# Mutations in an antibody Fv modelled against a Synechococcus filamentous hemagglutinin domain protein

Target, from a Synechococcus filamentous hemagglutinin N-terminal domain-containing protein: MHAQVVGSSGARNLSTQVGGTSSDAVITGGTQRGNKLFHSFSRFDIAPGSSAVFDGSGTNGVGMIFGRIETGPSKLAGPLGGRNWGGASPALMLMNPFGF

Starting antibody Fv: VH: EVQLQESGPSLVKPSQTLSLTCSVTGDSLDIDNWSWIRKFPGNKLEYMGYISPDGSTNYHPSLKSRISITRDTSKNQHYLQLSSVTTEDTATYYCANLKDDYWGEGTLVTVSA VL: DIVLTQSPATLSVTPGDSVSLSCRASQSVDDELHWYQQKSHESPRLLIKYASTLDSGIPSRFSGSGSGTDFTLSINSVETEDFGMYFCQQDKTDTLTFGGGTKLEIK

Predicted complex (target, then binder):
Amino acid sequence: MHAQVVGSSGARNLSTQVGGTSSDAVITGGTQRGNKLFHSFSRFDIAPGSSAVFDGSGTNGVGMIFGRIETGPSKLAGPLGGRNWGGASPALMLMNPFGF
Amino acid sequence: EVQLQESGPSLVKPSQTLSLTCSVTGDSLDIDNWSWIRKFPGNKLEYMGYISPDGSTNYHPSLKSRISITRDTSKNQHYLQLSSVTTEDTATYYCANLKDDYWGEGTLVTVSA
Amino acid sequence: DIVLTQSPATLSVTPGDSVSLSCRASQSVDDELHWYQQKSHESPRLLIKYASTLDSGIPSRFSGSGSGTDFTLSINSVETEDFGMYFCQQDKTDTLTFGGGTKLEIK
């Protein structure tokens, strides 16, 4: 069971960092502009029994999280959520032109 | 739609600094990395480096002692400086956004006495 | 840095032929390998991203395959507008590199 969450690299990156375990991905970093936090992923899939979480540690004032996914389609068959947003509940928008 | 345009001198003498400007229009967000790439005679491409939204830079190691990429976000421009040029720096220079595949038209810079 | 070796350096073909272009990386780039086309007097254009994902608007006669160190760009039934240079490019590491290119030319 795997979360296949891979941040974009090189000149395509938005400073997205993916850690955690192969089953439970932890997403940090990104590029913040005002209250919007932008992430870019080359792949974003969550297998059954796996999870992904957007971790707000190190951020301040985030109200919206945008994630672009560059390959696809994405399968989101496990939990997707957030943690460490300091009581805020930023909206999460994942965009995959190849579908979900 | 984003458009990129390179500008600067087309002729530079050896030992001088090559200076180019990339002007970006149509970009409503300042979150992207902006790259410089050059194409040598003989159709070889070289990735030179990029600048990130926070101003940090990433340069090809072979150029690291001679290259500077900077930006002016108020003008939506970024700049390439390449010092101590030789005739081997003669190339067509492109600015680009590789994430979204936007490229300038390229500008030929000839290094000649 | 990662060296990308493209072969052959030149392919001479007749329109309608099918061809394969090779790109070999000096170390694994996983799937972080992209293919660009550059026709005469034009800027480079992205064809394939992440080894096998066709970019928007690129004709389906183009396809990509491979992972790790060995990658192939295939063109099924070459058309006259396909002649030009083809480059692979990796961004697995912070030091982005291009391959040396393959020239596709009319026989």

The target site comprised a loop from Ser8 to Ser15, strand residues Thr31, Arg33, Phe38, Ser42, Arg43 and Arg68, and a loop patch formed by Glu70, Thr71, Gly72 and Phe98. Antibody residues, numbered sequentially along each chain, are labelled heavy or light; unlabelled residues belong to the target.

All structures were computer models, and effects on binding were predicted from their interfaces rather than measured. Each mutant was made from, and compared with, the baseline, meaning the best design up to that point.

1. Light D91N made the modelled interface deteriorate sharply. In CDR-L3, light Asp91 had formed a salt bridge with Arg12 and a backbone hydrogen bond to Ser9. The mutant could not be placed reliably on the target. Asparagine keeps the size of aspartate but lacks its charge, suggesting that the charge pairing mattered.

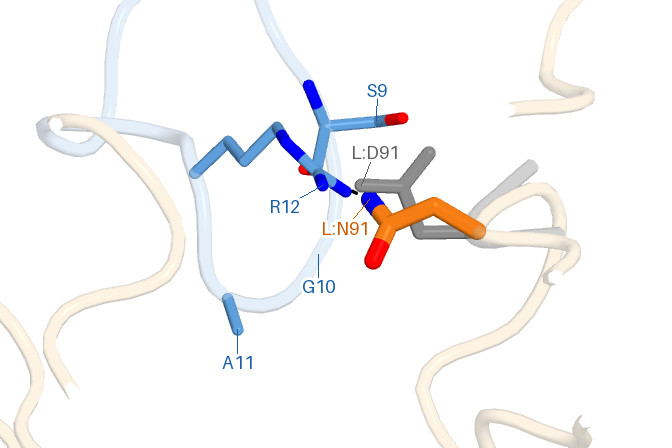
Light D91N beside target Ser9, Gly10, Ala11 and Arg12, with the old side chain gray, the new one orange and target residues blue. Only one of the repeated predictions is pictured each time, with dashes for its possible hydrogen bonds; the text goes by what most predictions agree on, which may be fewer bonds.

2. With light D91R, the modelled interface deteriorated severely, and again no dependable binding geometry emerged. Arginine would bring a bulky positive group toward Arg12. Since both neutralizing and reversing the charge were costly, the position appeared to need an acid.

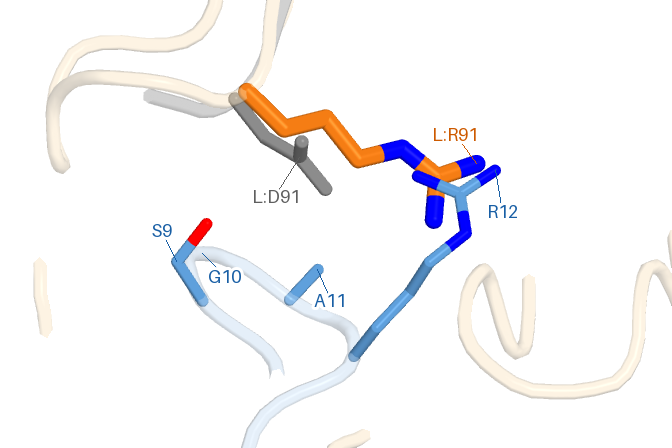
Light D91R laid onto the baseline's pose, with target Ser9, Gly10, Ala11 and Arg12.

3. Heavy L98F with light T53Y improved the modelled interface and became the baseline. In CDR-H3, heavy Leu98 had rested on Ala11 and hydrogen-bonded to Arg12 through its backbone; phenylalanine packed against both. In CDR-L2, light Thr53 had contacted only the target's Phe98, whereas tyrosine also covered Thr71 and Gly72. The broader aromatic surfaces plausibly filled the interface better, although their separate contributions were unknown.

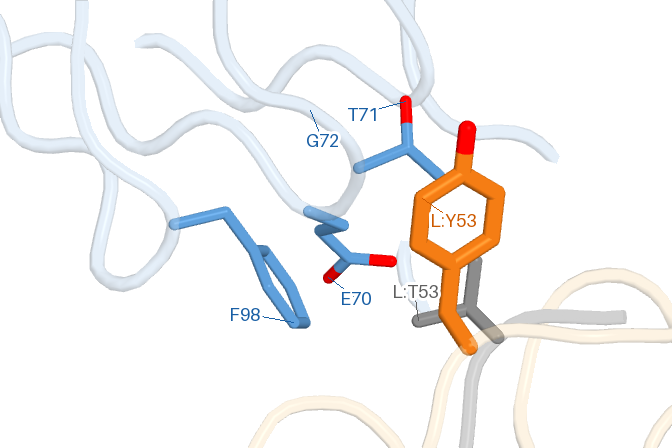
Light T53Y with target Glu70, Thr71, Gly72 and Phe98.

4. Heavy F98Y caused a large deterioration in the modelled interface. Heavy Phe98 had lain against Ala11 and Arg12, but the mutant had no convincing pose. The only addition was a hydroxyl, so a pocket that accepted leucine and phenylalanine may have lacked room or a hydrogen-bonding partner for it.

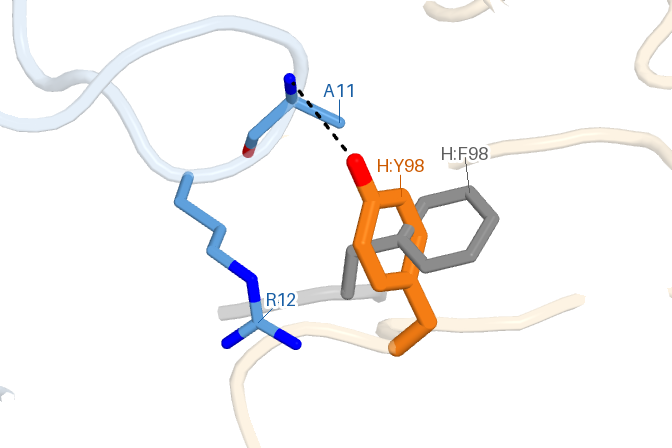
Heavy F98Y next to target Ala11 and Arg12.

5. The modelled interface deteriorated with heavy P53E and light Q89D. In CDR-H2, heavy Glu53 kept the proline's contact with Thr31 and added a salt bridge to Arg33, but heavy Asp30 lost its own salt bridge and backbone hydrogen bond to that arginine. In CDR-L3, light Gln89 had grazed Arg12, while aspartate made no consistent contact. The new ion pair seemed merely to replace an existing one, though either mutation could have caused the decline.

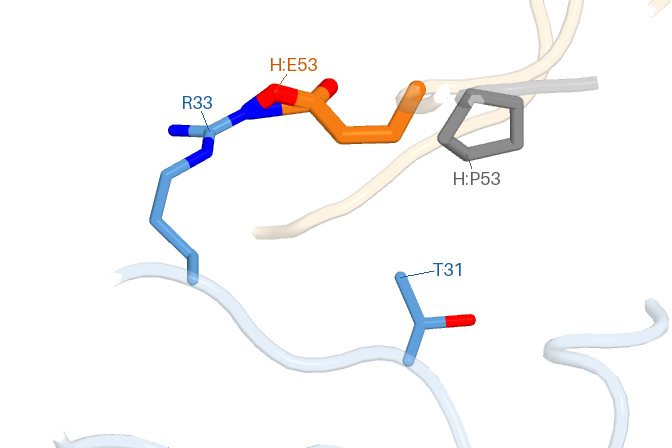
Heavy P53E with target Thr31 and Arg33.

6. Heavy D30Y, in CDR-H1, made the modelled interface deteriorate. Tyrosine kept the backbone hydrogen bond to Arg33 and packed against it, but could not supply the aspartate's salt bridge. Neighbouring heavy Leu29 also lost contact with Phe38. Aromatic packing was apparently a poor exchange for charge pairing here.

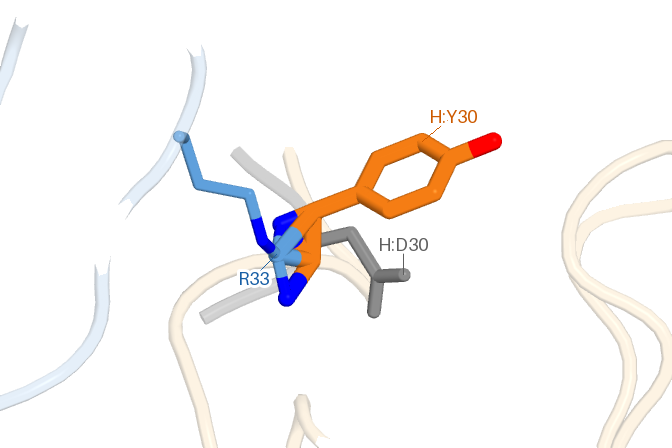
Heavy D30Y beside target Arg33.

7. Heavy Y50R together with light H34R produced a steep deterioration of the modelled interface. Heavy Tyr50, in CDR-H2, had covered Gly10 and Ala11 and hydrogen-bonded to Asn13; arginine kept the Ala11 contact and bonded to the Gly10 backbone instead. Light His34, in CDR-L1, had packed against and hydrogen-bonded to Arg12, whereas its replacement set a positive charge beside it. Light Tyr36 also lost its hydrogen bond to Arg12. Repulsion was a likely contributor, but the mutations were not separated.

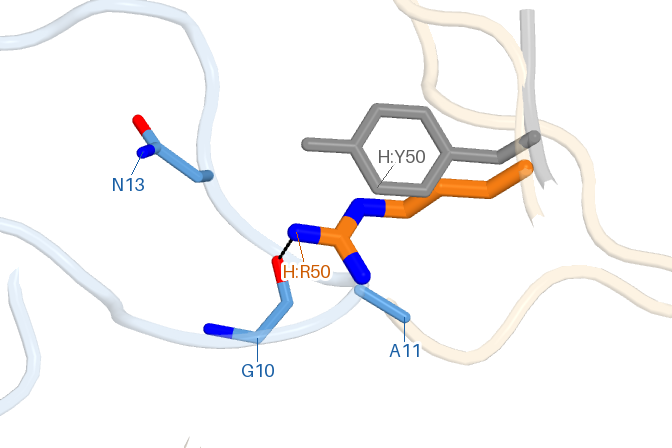
Heavy Y50R with target Gly10, Ala11 and Asn13.

8. Combining heavy S52K and light T93N improved the modelled interface, and both were carried forward. Neither original residue had maintained contact with the target. From CDR-H2, heavy Lys52 reached Asn13 and formed a hydrogen bond, while light Asn93 in CDR-L3 only brushed Gly10. The lysine's reach to a neutral polar partner was the more visible explanation, although it was not tested alone.

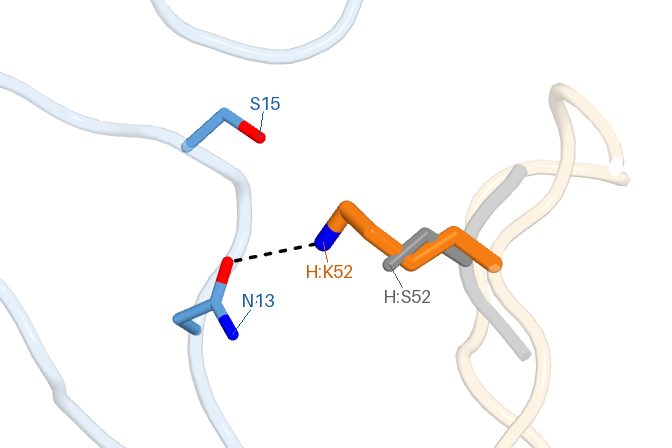
Heavy S52K near target Asn13 and Ser15.

9. Light Y50K with light Y53N led to a major deterioration of the modelled interface. Light Tyr50 had packed against Ser42, Glu70 and Thr71 and hydrogen-bonded to Glu70. Light Tyr53 had covered Thr71, Gly72 and the target's Phe98 and bonded to the Gly72 backbone. Without them, no reliable pose was found. Lysine might have paired with Glu70, but this patch seemed to favor flat rings over flexible or small polar groups.

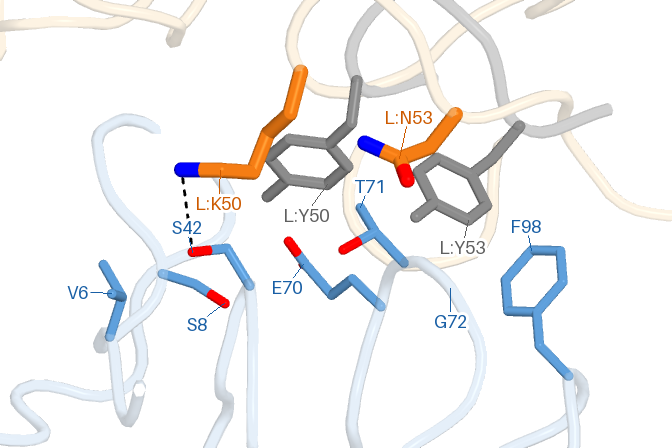
Light Y50K and Y53N with target Val6, Ser8, Ser42, Glu70, Thr71, Gly72 and Phe98.

10. With heavy I31S and heavy Y50Q, the modelled interface deteriorated. Heavy Ile31, in CDR-H1, had packed against Thr31, Arg33 and Phe38; serine only skimmed Leu14, Thr31 and Arg33. Glutamine made marginal contact with Gly10 and Ala11, and the hydrogen bonds from heavy Tyr50 and heavy Lys52 to Asn13 both disappeared. A new salt bridge from light Lys49 to Glu70 apparently did not offset these losses, which could not be assigned to one mutation.

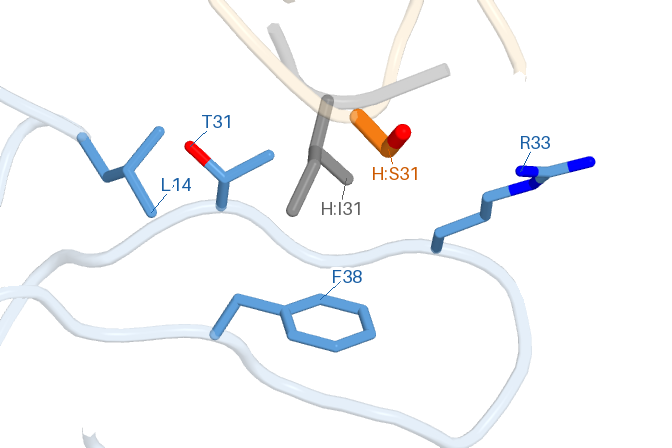
Heavy I31S with target Leu14, Thr31, Arg33 and Phe38.

11. Light Y50V paired with light D94G also made the modelled interface deteriorate. Valine retained only the Thr71 contact, giving up the tyrosine's packing on Ser42 and Glu70 and its hydrogen bond. In CDR-L3, light Asp94 had only grazed Gly10, and glycine made no lasting contact. Other hydrogen bonds rearranged, with two to Asn13 lost. Removal of the ring was the likelier cause, though glycine could also have loosened its loop.

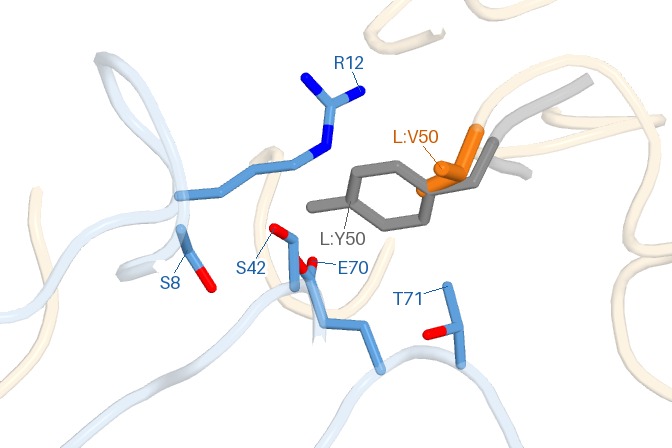
Light Y50V with target Ser8, Arg12, Ser42, Glu70 and Thr71.

12. The modelled interface deteriorated greatly with light D31R and light E32H, both in CDR-L1. Light Asp31 had formed a salt bridge with Arg43, whereas arginine found no stable partner. Light Glu32 had hydrogen-bonded to Ser9, while histidine only brushed Ser9 and Ser42. Removing two acids and adding a positive charge probably suited this arginine-rich surface poorly.

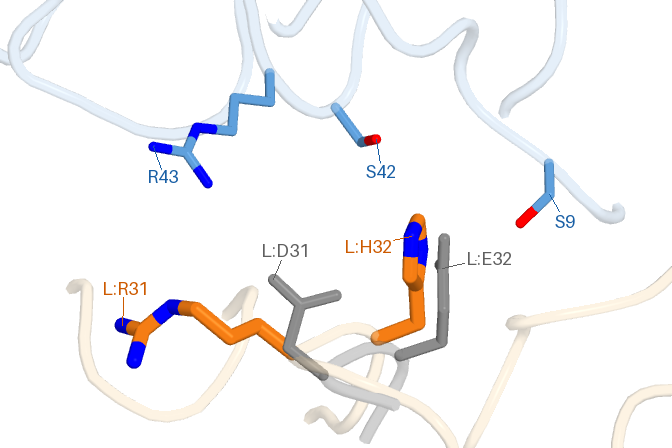
Light E32H and D31R with target Ser9, Ser42 and Arg43.

13. Heavy K99Q improved the modelled interface and became the baseline. In CDR-H3, heavy Lys99 had packed against Leu14 but held its positive charge close to Arg68. Glutamine packed against Arg12 and hydrogen-bonded to Arg68 through its backbone. This single mutation probably relieved repulsion while preserving a side chain long enough to pack.

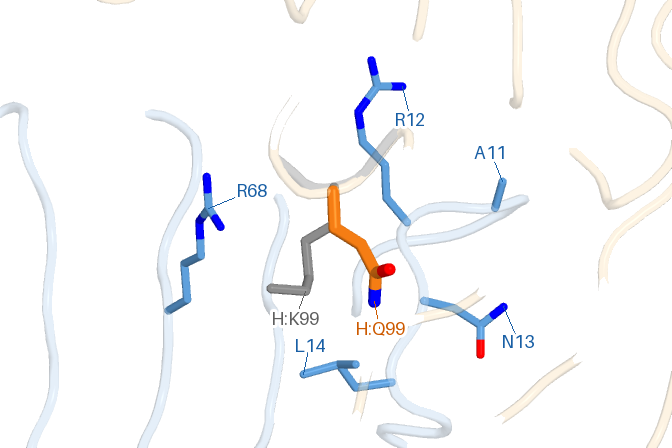
Heavy K99Q among target Ala11, Arg12, Asn13, Leu14 and Arg68.

14. Heavy I31G with light L96A left the modelled interface essentially unchanged, and the baseline was kept. Glycine traded the isoleucine's packing on Thr31 and Phe38 for faint contact with Leu14 and Phe38. In CDR-L3, alanine lost the leucine's contact with Gly10. New salt bridges, from heavy Asp30 to Lys36 and heavy Asp32 to Arg68, may have compensated.

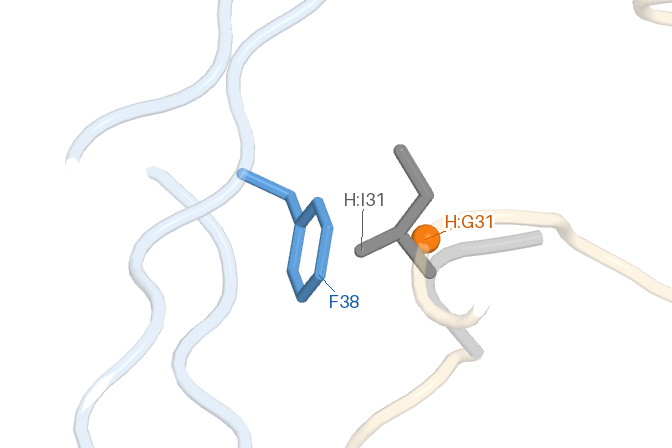
Heavy I31G near target Phe38, with the baseline antibody laid onto the mutant's pose.

15. Heavy I31G with light S52D made no appreciable difference to the modelled interface and was not retained. Light position 52, in CDR-L2, had no persistent target contact as either residue. The glycine again barely reached Leu14 and Phe38, but heavy Pro53 now packed against Leu14 and Thr31, perhaps taking over part of the isoleucine's role.

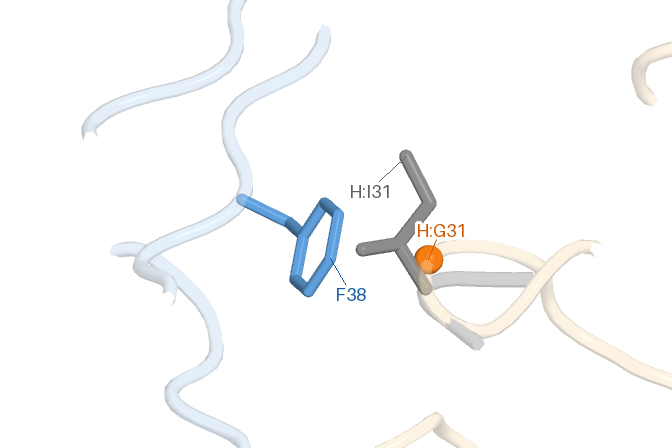
Target Phe38 and heavy I31G, with the baseline antibody superimposed on the mutant's pose.

16. For heavy I31G with heavy W34I, the modelled interface was about level with the baseline, which stayed in place. Heavy position 34, in CDR-H1, did not engage the target before or after. Heavy Pro53 again gained packing on Leu14 and Thr31 as the isoleucine's contacts were lost. Heavy Ile31 thus appeared dispensable in several settings, despite its hydrophobic contacts.

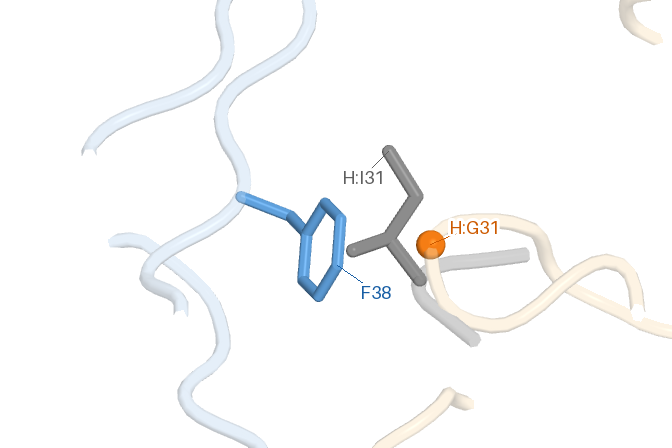
Heavy I31G beside target Phe38, with the baseline antibody aligned to the mutant's pose.

17. Heavy L29I with heavy I31G made the modelled interface deteriorate sharply. Neither residue at heavy position 29 held a target contact in this comparison, and the glycine only grazed Phe38. Heavy Lys52 lost its hydrogen bond to Asn13, and light Tyr53 lost its Gly72 hydrogen bond and its packing on the target's Phe98. Local contacts did not explain the size of the decline. Because heavy I31G had been tolerated elsewhere, the beta-branched isoleucine may have distorted CDR-H1, alone or in combination with the glycine.

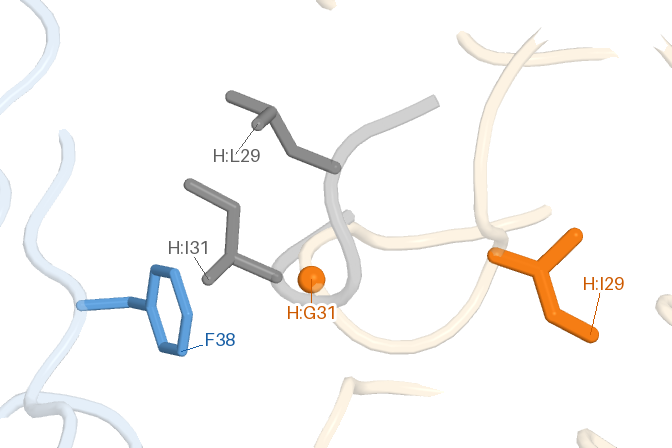
Heavy I31G and L29I near target Phe38, with the baseline antibody laid onto the mutant's pose.

The best design overall was mutant 13, carrying heavy S52K, L98F and K99Q and light T53Y and T93N. Its modelled interface was greatly improved over the start, although it was predicted with only moderate confidence.

Final Fv: VH: EVQLQESGPSLVKPSQTLSLTCSVTGDSLDIDNWSWIRKFPGNKLEYMGYIKPDGSTNYHPSLKSRISITRDTSKNQHYLQLSSVTTEDTATYYCANFQDDYWGEGTLVTVSA VL: DIVLTQSPATLSVTPGDSVSLSCRASQSVDDELHWYQQKSHESPRLLIKYASYLDSGIPSRFSGSGSGTDFTLSINSVETEDFGMYFCQQDKNDTLTFGGGTKLEIK

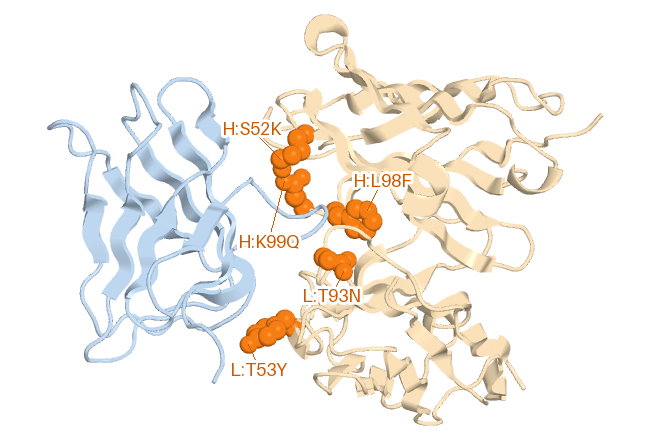
The whole final complex, with the target pale blue, the antibody pale orange and side chains differing from the start shown as orange spheres.

The predictions favored a binder that met this target's arginines with acidic or neutral residues. Arg12 appeared central, paired with light Asp91 and hydrogen-bonded by light His34 and light Tyr36. Heavy Asp30 paired with Arg33 and light Asp31 with Arg43. Heavy Asp100 paired with Arg68, although it was never varied, and neutral glutamine was preferred to lysine beside it at heavy position 99.

The best models also placed rings on the loops: heavy Phe98 on Ala11, heavy Tyr50 across Gly10 and Ala11, and light Tyr50 and light Tyr53 over the patch around Thr71. Heavy Lys52 offered a long hydrogen-bond donor to Asn13 and Ser15. Support for these choices came mostly from paired mutations, and hydrophobic bulk at heavy position 31 seemed optional.

The predictions argued against positive charge near Arg12, Arg43 or Arg68, removal of the acids paired with target arginines, a hydroxyl on the ring at heavy position 98, loss of the interface tyrosines, and isoleucine at heavy position 29 alongside glycine at heavy position 31.